Side-chain replacements in a minibinder against 6-pyruvoyl tetrahydropterin synthase

The target was 6-pyruvoyl tetrahydropterin synthase from Methanomassiliicoccales, possibly a single domain of the protein. The site spanned a helix, the loop after it, and neighbouring strands leading to the C-terminus.

Target sequence: MSSIEIDGGYSGIRFSACHFISRHEKCSRLHGHSYIVHLRLEGDIDENGMVMDFVILKKKLKEMVDAMDHAVLLPAQSKEVHITEDGEDVHVECNGKRYMFPKMDVRMLPVPTTTAEEMSKMMAEKMVREIQIPANIRSLAVGLDEERGQTAWYEVRF

Starting binder sequence: NYFLKRMLEYLKKGDFERFKNIARFFINEMYKEQTGKPFEGDIDKMSDKEIMDLAYELVKKEEEKEAQ

Backbone model:
Amino acid sequence: MSSIEIDGGYSGIRFSACHFISRHEKCSRLHGHSYIVHLRLEGDIDENGMVMDFVILKKKLKEMVDAMDHAVLLPAQSKEVHITEDGEDVHVECNGKRYMFPKMDVRMLPVPTTTAEEMSKMMAEKMVREIQIPANIRSLAVGLDEERGQTAWYEVRF
Amino acid sequence: NYFLKRMLEYLKKGDFERFKNIARFFINEMYKEQTGKPFEGDIDKMSDKEIMDLAYELVKKEEEKEAQ
């Protein structure tokens, strides 16, 4: 069984965004990261001599990260972060703090919290939904760095 | 549907490990979409027929929802 990997740092698969973590003492204030996204696939080499085409994979990864770039990331499934839209504004309330953002600056993520672990899970699941995974593929994993040297990985097996 | 096609292919080949892996992913995704929660049962304890029946039911429910 073979594996392939896209290192987002060298391949330019990254986005800049800000967020907060409602239950984390140090991360509860609004702050930003230069996120780096990695992809790893394991599978058998197919009839074309590939595990899967890097061009297709890079394109899908780039589309996904570009949708989150230069944005405020909000956890749509959070029980503690209350998010309401009012015209072109998004109002956010959490633990006695209140924020208002232009709607165009916000990206609602289908996660209960915007930790690297929950975001990498969301990204891996999204990749599987949007790519017609060939039968030779045994696993797909997404890695997310909030800074170099620290990666949260999530793996989907087939 | 892509996931159902893949599940049927693995069943036909007798690759029950991969069948259950795909089914687990797909059924969890459909449950989250339809109910807000992942599937709470244990795919590994279900028969292949039970798994396929559940997958077809979830697809049917989704199609009925989209038709409204």
């Amino acid at each position: 069984m073979s594996s392939i990997e896209i290192d987002g740092g060298y391949s330019g698969i990254r986005f800049s965004a800000c967020h907060f973590i409602s239950r984390h003492e140090k991360c509860s204030r609004l702050h930003g990261h230069s996120y780096i996204v990695h992809l790893r696939l394991e599978g058998d080499i197919d009839e074309n001599g590939m595990v899967m085409d890097f061009v297709i994979l890079k394109k899908k990864l780039k589309e996904m990260v570009d949708a989150m770039d230069h944005a405020v990331l909000l956890p749509a499934q959070s029980k503690e972060v209350h998010i309401t839209e009012d015209g072109e504004d998004v109002h956010v309330e959490c633990n006695g703090k209140r924020y208002m953002f232009p709607k165009m600056d916000v990206r609602m993520l289908p996660v209960p919290t915007t930790t690297a672990e929950e975001m990498s899970k969301m990204m891996a699941e999204k990749m599987v939904r949007e790519i017609q995974i060939p039968a030779n593929i045994r696993s797909l994993a997404v890695g997310l760095d909030e800074e170099r040297g620290q990666t949260a990985w999530y793996e989907v097996r087939f | 549907n892509y996931f159902l096609k893949r599940m049927l292919e693995y069943l036909k080949k007798g690759d029950f490990e991969r069948f259950k892996n795909i089914a687990r992913f797909f059924i969890n995704e459909m449950y989250k979409e339809q109910t807000g929660k992942p599937f709470e049962g244990d795919i590994d304890k279900m028969s292949d027929k039970e798994i396929m029946d559940l997958a077809y039911e979830l697809v049917k429910k989704e199609e009925e929802k989209e038709a409204q």

The 68-residue binder set its first helix against Val128 and the Gln132–Ala135 stretch of the target. Its second helix ran from that loop past the target's terminal Phe158 to Glu125 and Arg129. All structures and binding outcomes reported here were computed, not measured. Each variant was made from, and compared with, the best design so far, called the parent. Replacements always refer to the binder.

(1) Y10N replaced Tyr10 in the first helix, which only grazed target Ala135. The binder carrying it was predicted to outperform the parent in binding the target, and became the new parent. Asn10 made no lasting contact with the target, so the contacts did not explain the gain.

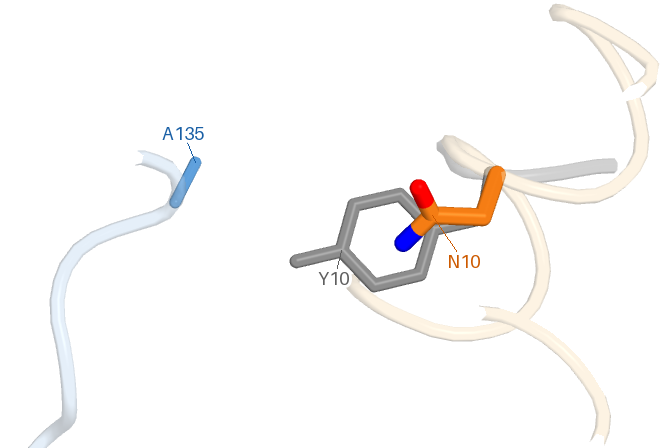
Y10N beside target Ala135, with the old side chain in gray, the new one in orange and target residues in blue. Each close-up shows one of several predicted models, with close polar atoms joined by dashes; the text follows the consensus of the predictions, so the two can differ.

(2) F3L replaced Phe3 in the first helix, which packed against target Val128. With leucine present, the binder's hold was predicted to loosen, and the parent was kept. Leu3 merely brushed target Val128 and Phe158, the pose shifted, and binder Tyr2 lost its hydrogen bond to the backbone of target Ile133. The larger ring probably helped seat this end of the helix.

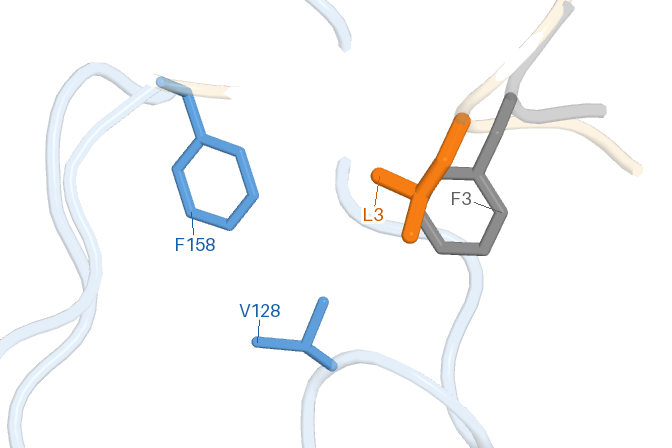
F3L with target Val128 and Phe158.

(3) R18K replaced Arg18 in the second helix. This arginine hydrogen-bonded to the backbone of target Ala135 and Ile137 and lay against Phe158 and Arg138, despite sharing the latter's charge. With lysine in place, the binder appeared in the model to fall far below the parent, and no reliable pose emerged. Lysine keeps the charge, so the loss probably reflected arginine's flat guanidinium group, which can bridge backbone carbonyls and stack on neighbouring side chains.

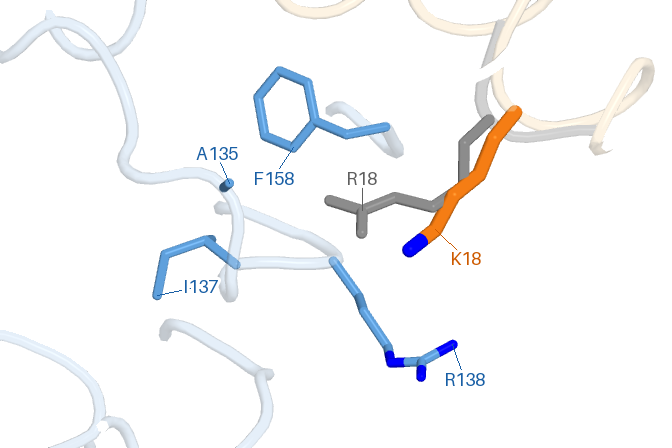
R18K with target Ala135, Ile137, Arg138 and Phe158.

(4) R18M and N21R replaced the loop-binding Arg18 and, a turn further along, Asn21, which rested on target Arg157 and Phe158. This variant was predicted to bind far less well than the parent and could not be placed with confidence. Methionine cannot donate arginine's hydrogen bonds, and an arginine at position 21 evidently did not compensate.

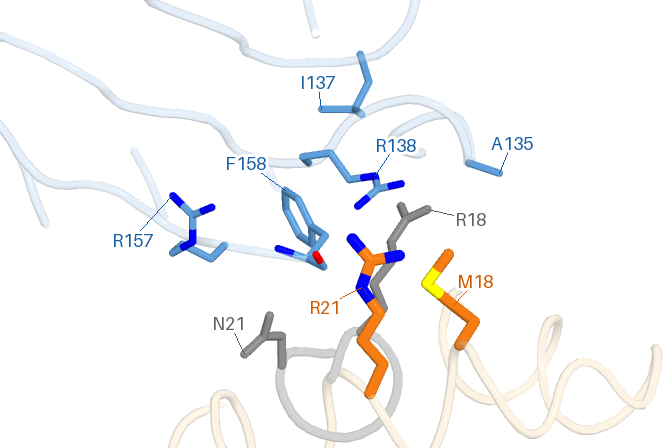
R18M and N21R, laid onto the parent's pose, with target Ala135, Ile137, Arg138, Arg157 and Phe158.

(5) R6Q, R18K, N21L and E29D were combined. Arg6, in the first helix, hydrogen-bonded to the backbone of target Ile133 and packed against Ala135. Glu29, in the second, formed a salt bridge with target Arg129 near the like-charged Glu125, while Arg18 and Asn21 flanked target Phe158. The predicted hold loosened greatly, leaving no dependable pose. R18K had done as much alone, so the other replacements could not be judged.

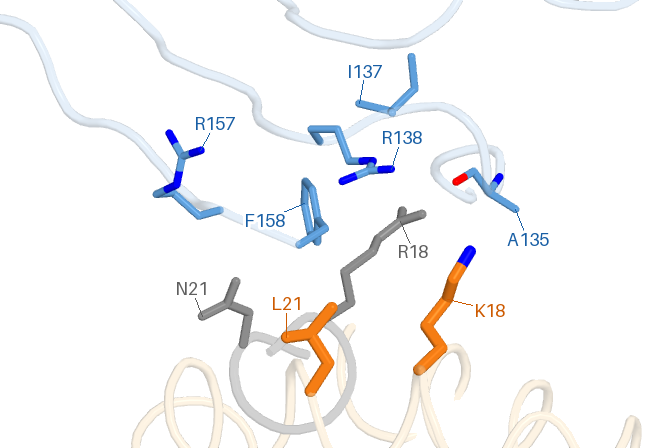
R18K and N21L, laid onto the parent's pose, with target Ala135, Ile137, Arg138, Arg157 and Phe158.

(6) N21H and F25H replaced Asn21, beside target Arg157 and Phe158, and Phe25, which lay against target Glu125, Val128 and Val156 from the middle of the second helix. With both histidines in place, the modelled binder fell well short of the parent, and its position was uncertain. A smaller, polar ring may have suited the two valines poorly, although neither replacement was tested alone.

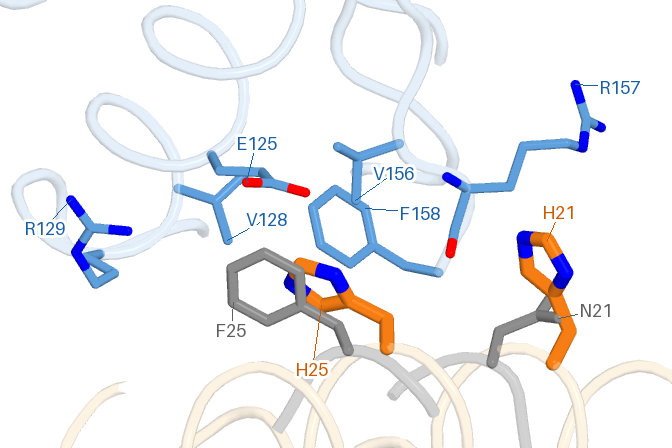
F25H and N21H with target Glu125, Val128, Arg129, Val156, Arg157 and Phe158.

(7) N10F and I22W replaced Asn10, which had no steady target contact, and Ile22 in the second helix, which touched target Phe158. The binder carrying this pair was predicted to outperform the parent and succeeded it. Phe10 packed against target Ala135, and Trp22 reached both Ile133 and Phe158. Binder Arg6 also gained contact with target Pro134, and binder Asn21 hydrogen-bonded to the backbone of target Phe158. The rings plausibly covered more nonpolar surface, but their contributions were not separated.

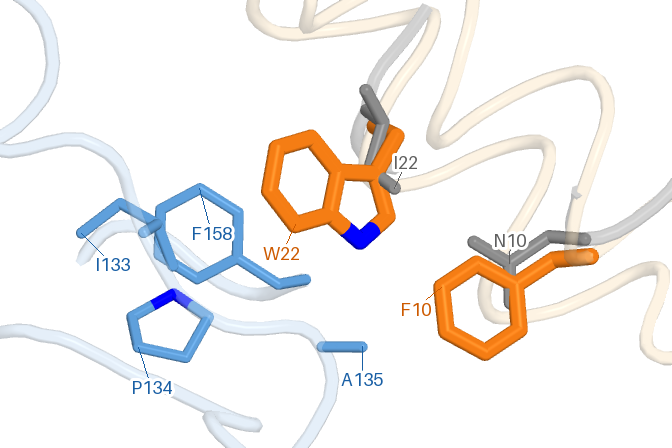
I22W and N10F with target Ile133, Pro134, Ala135 and Phe158.

(8) E9I, R18I, W22D and F25M replaced Glu9, a first-helix residue barely reaching target Ala135, along with Arg18 on the target loop, Trp22 on target Ile133 and Phe158, and Phe25 on the target valines. With these present, the hold was expected to loosen sharply, and no convincing pose was found. Removing Arg18's hydrogen bonds and putting a charge against nonpolar residues were both plausible causes.

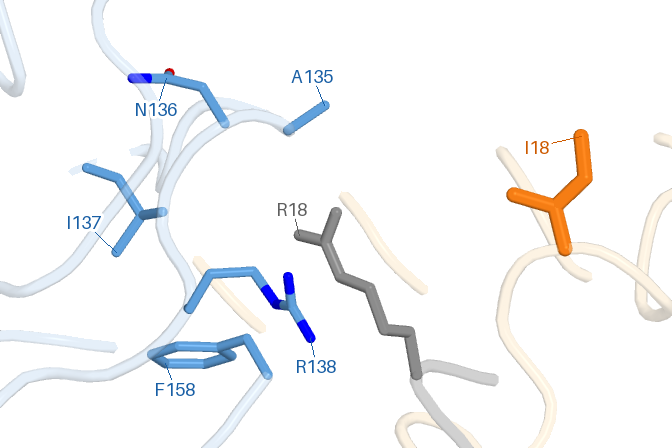
R18I, laid onto the parent's pose, with target Ala135, Asn136, Ile137, Arg138 and Phe158.

(9) R6F and F25Y replaced Arg6, bonded to the backbone of target Ile133 and resting on Pro134 and Ala135, and Phe25, which met target Glu125, Val128 and Val156. With both in place, the binder appeared far weaker than the parent in the prediction. Phe6 kept the packing but could not make the hydrogen bond. Tyr25 exchanged target Glu125 for Phe158, and binder Asn21 left target Arg157. Either replacement could have been responsible, and new packing of binder Tyr2 on target Ile133 did not offset the loss.

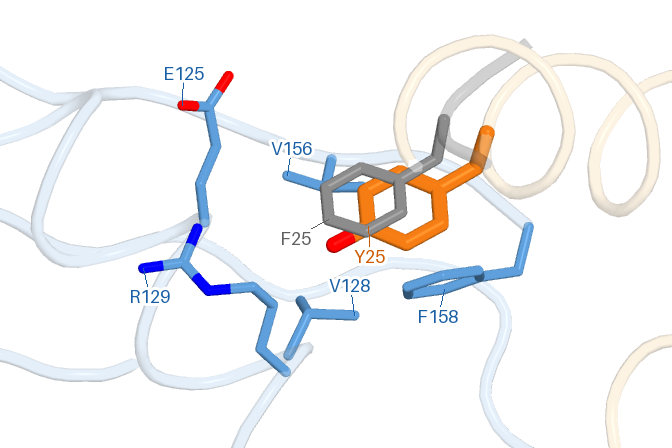
F25Y with target Glu125, Val128, Arg129, Val156 and Phe158.

(10) R6L and E9N replaced Arg6, on the target's Ile133–Ala135 stretch, and Glu9, at the fringe of target Ala135. This variant was predicted to underperform the parent by a wide margin and had no reliable pose. Because Glu9 had contributed little contact, loss of Arg6's hydrogen bond was the likelier cause.

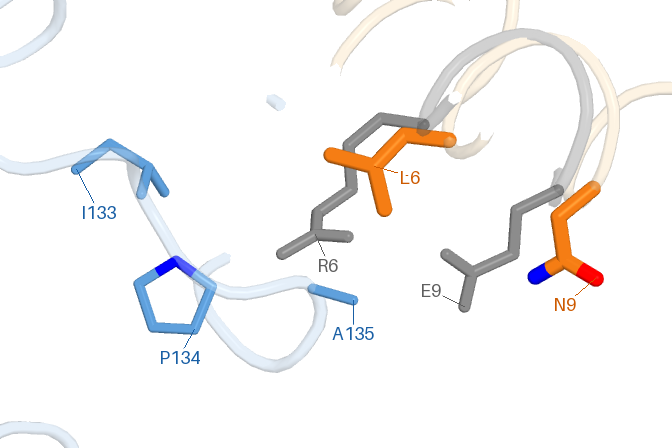
R6L and E9N with target Ile133, Pro134 and Ala135.

(11) Y2T and N21D replaced Tyr2, at the start of the first helix, and Asn21. In this parent, Tyr2 hydrogen-bonded to the backbone of target Val128 and packed against Gln132, while Asn21 lay on target Arg157 and bonded to the backbone of Phe158. With the pair present, the computed hold loosened greatly and the pose was unresolved. Threonine probably lacked tyrosine's reach, and aspartate may have been repelled by the target's terminal carboxylate.

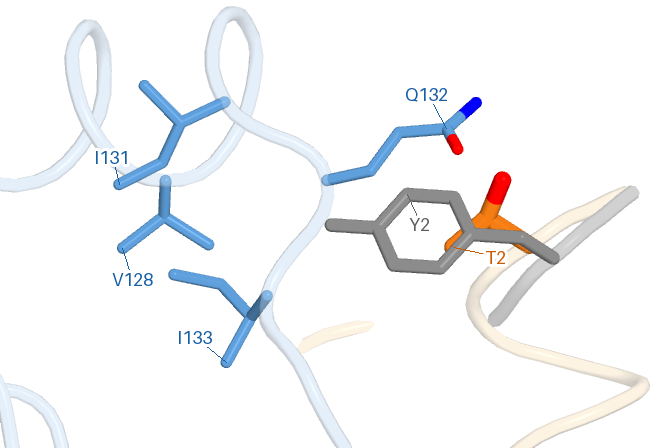
Y2T, laid onto the parent's pose, with target Val128, Ile131, Gln132 and Ile133.

(12) R6Y, R18L, E29M and K32F replaced both loop-binding arginines, as well as Glu29 and Lys32 in the second helix, which formed salt bridges with target Arg129 and Glu125, respectively. With these in place, the modelled binder trailed far behind the parent and could not be positioned reliably. So many polar contacts were removed together that no single cause could be assigned.

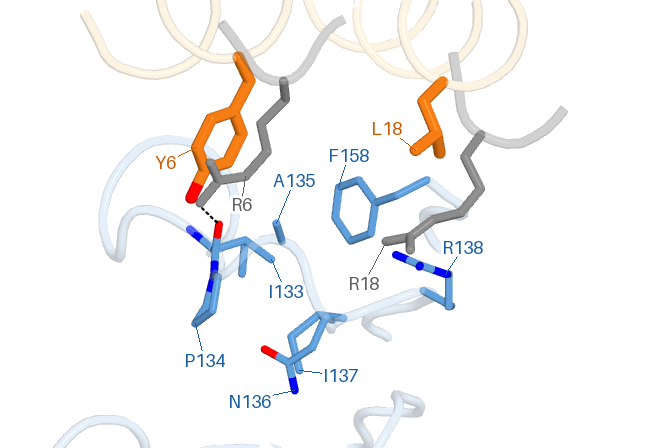
R18L and R6Y with the target's Ile133–Arg138 stretch and Phe158.

(13) R6T alone replaced Arg6, with its bond to the backbone of target Ile133 and its packing on Pro134 and Ala135. The binder carrying it was predicted to bind far less well than the parent. Thr6 made no lasting target contact, and binder Asn21 lost its bond to target Phe158, although binder Tyr2 gained packing on target Ile133. Together with the earlier variants, this suggested that position 6 needed both length and a hydrogen-bond donor suited to the loop backbone.

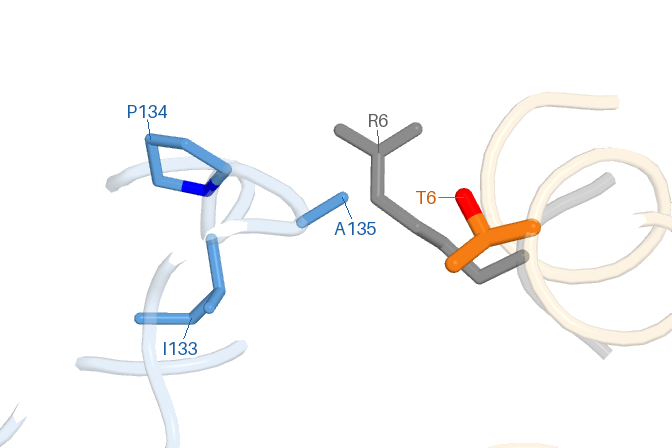
R6T with target Ile133, Pro134 and Ala135.

(14) F25Y alone added a hydroxyl to the ring that lay against target Glu125, Val128 and Val156. With tyrosine present, the hold was predicted to loosen greatly. Tyr25 retained the valines but lost Glu125, a small change in contacts for so large an effect. The hydroxyl may have been hard to accommodate in this largely nonpolar spot, which could also account for variant 9.

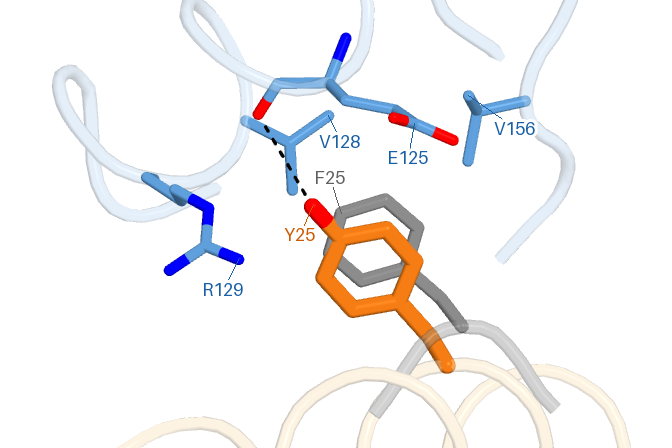
F25Y with target Glu125, Val128, Arg129 and Val156.

(15) F10Y and E29T replaced Phe10, on target Ala135, and Glu29, which paired with target Arg129 close to Glu125. With both in place, the binder appeared in the model to fall far short of the parent. Tyr10 hydrogen-bonded to the backbone of target Ala135, Thr29 packed against Glu125, and binder Phe25 reached target Arg129. Binder Lys32 traded its salt bridge with target Glu125 for a hydrogen bond to Gln77, and binder Arg6 left target Pro134. Losing both salt bridges may have outweighed the new contacts.

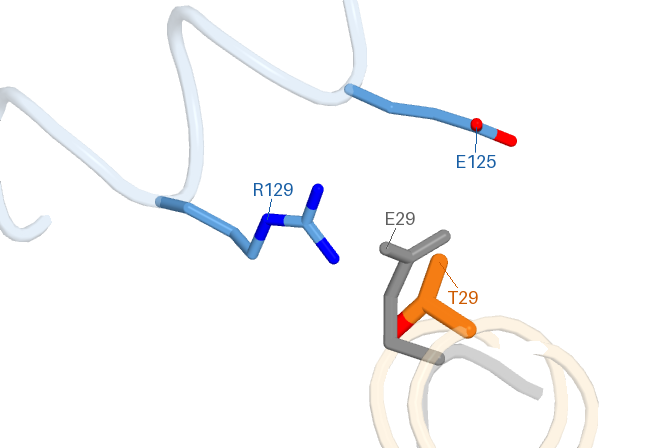
E29T with target Glu125 and Arg129.

(16) Y2V and E9V replaced Tyr2, which engaged target Val128 and Gln132, and Glu9, which skimmed target Ala135. This variant was predicted to underperform the parent greatly. Neither valine held a target contact. Binder Asn21 lost its bond to target Phe158, binder Phe25 gained contact with that residue, and binder Lys32 approached the like-charged target Arg129. As in variant 11, shortening position 2 was a likely contributor, though it was not isolated.

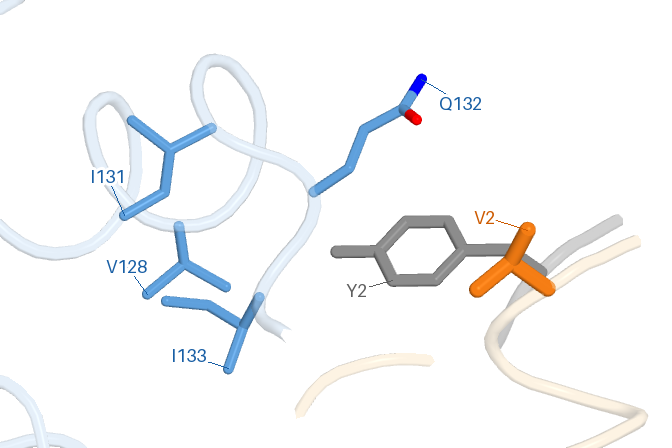
Y2V with target Val128, Ile131, Gln132 and Ile133.

(17) E29V, K32R, D48P and K61R replaced Glu29 and Lys32, the partners of target Arg129 and Glu125, and two third-helix residues with no steady target contact. With these present, the hold was predicted to tighten, and the variant became the parent. Val29 packed against target Glu125 and Arg129, while Arg32 kept the salt bridge with Glu125 despite lying near target Lys121. Pro48 and Arg61 stayed clear of the target. Binder Tyr2 gained a bond to the backbone of target Gln132 and packing on Ile133, and binder Phe25 reached target Arg129. Relieving repulsion from Glu125 may have helped, but Thr29 had also done so in variant 15. The retained salt bridge was one possible difference, and no replacement could be credited alone.

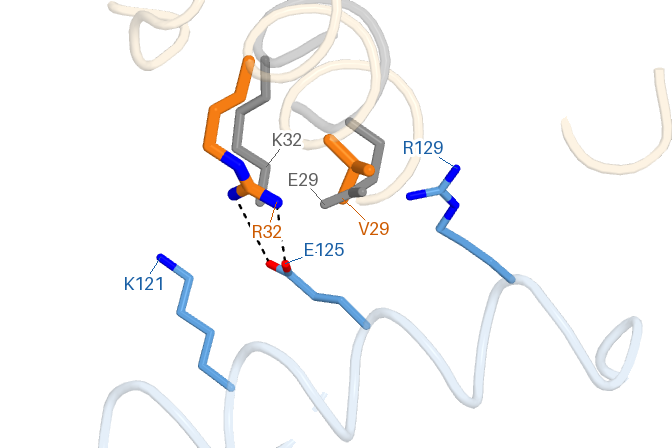
E29V and K32R with target Lys121, Glu125 and Arg129.

(18) R6W, R18M, N21L and W22Y replaced Arg6 on the target loop and three residues surrounding target Phe158. Among them, Arg18 now bonded to the backbone of that residue as well as Ala135 and Ile137. With these in place, the modelled binder fell far below the parent and lacked a credible pose. The loss of both arginines probably sufficed, leaving the other replacements unresolved.

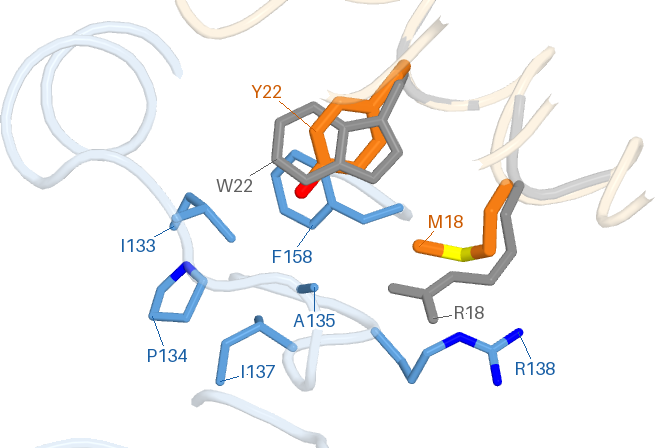
R18M and W22Y, laid onto the parent's pose, with target Ile133, Pro134, Ala135, Ile137, Arg138 and Phe158.

The best design overall was variant 17, which differed from the start by Y10F, I22W, E29V, K32R, D48P and K61R. It was predicted to bind far better than the starting design, with a confidently modelled interface. In that model, binder Glu33 formed a salt bridge with target Arg129, and Phe10 was no longer among the clear contacts.

Final binder sequence: NYFLKRMLEFLKKGDFERFKNWARFFINVMYREQTGKPFEGDIDKMSPKEIMDLAYELVKREEEKEAQ

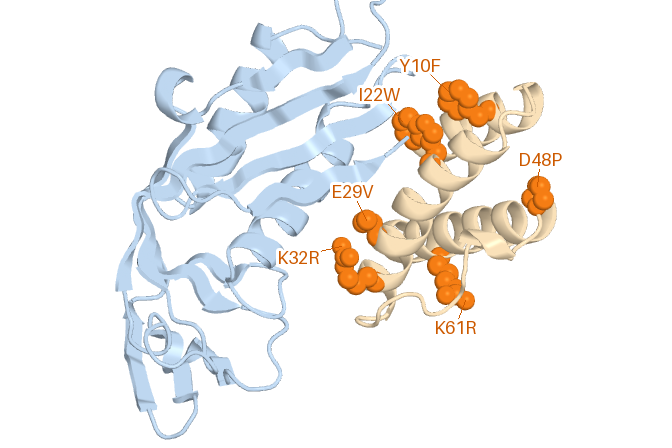
The final complex, with the target in pale blue, the binder in pale orange and side chains that differ from the start as orange spheres.

For this target, the predictions favored arginines at binder positions 6 and 18, hydrogen-bonded to the exposed backbone of the target's Ile133–Ile137 loop. Even lysine did not substitute at position 18. They also favored phenylalanines at positions 3 and 25 against target Val128, with the latter extending to Val156. Support was less direct for Tyr2 along the target loop, Asn21 beside the target's C-terminus, and Trp22 on target Ile133 and Phe158, because these positions were only changed in combination. At the charged end of the site, the best model had a small nonpolar residue at position 29, with Arg32 and Glu33 pairing with target Glu125 and Arg129. Position 10 appeared more tolerant. The predictions argued against replacing either loop-binding arginine, shortening the aromatic side chains at positions 2 and 3, or placing a more polar ring at position 25.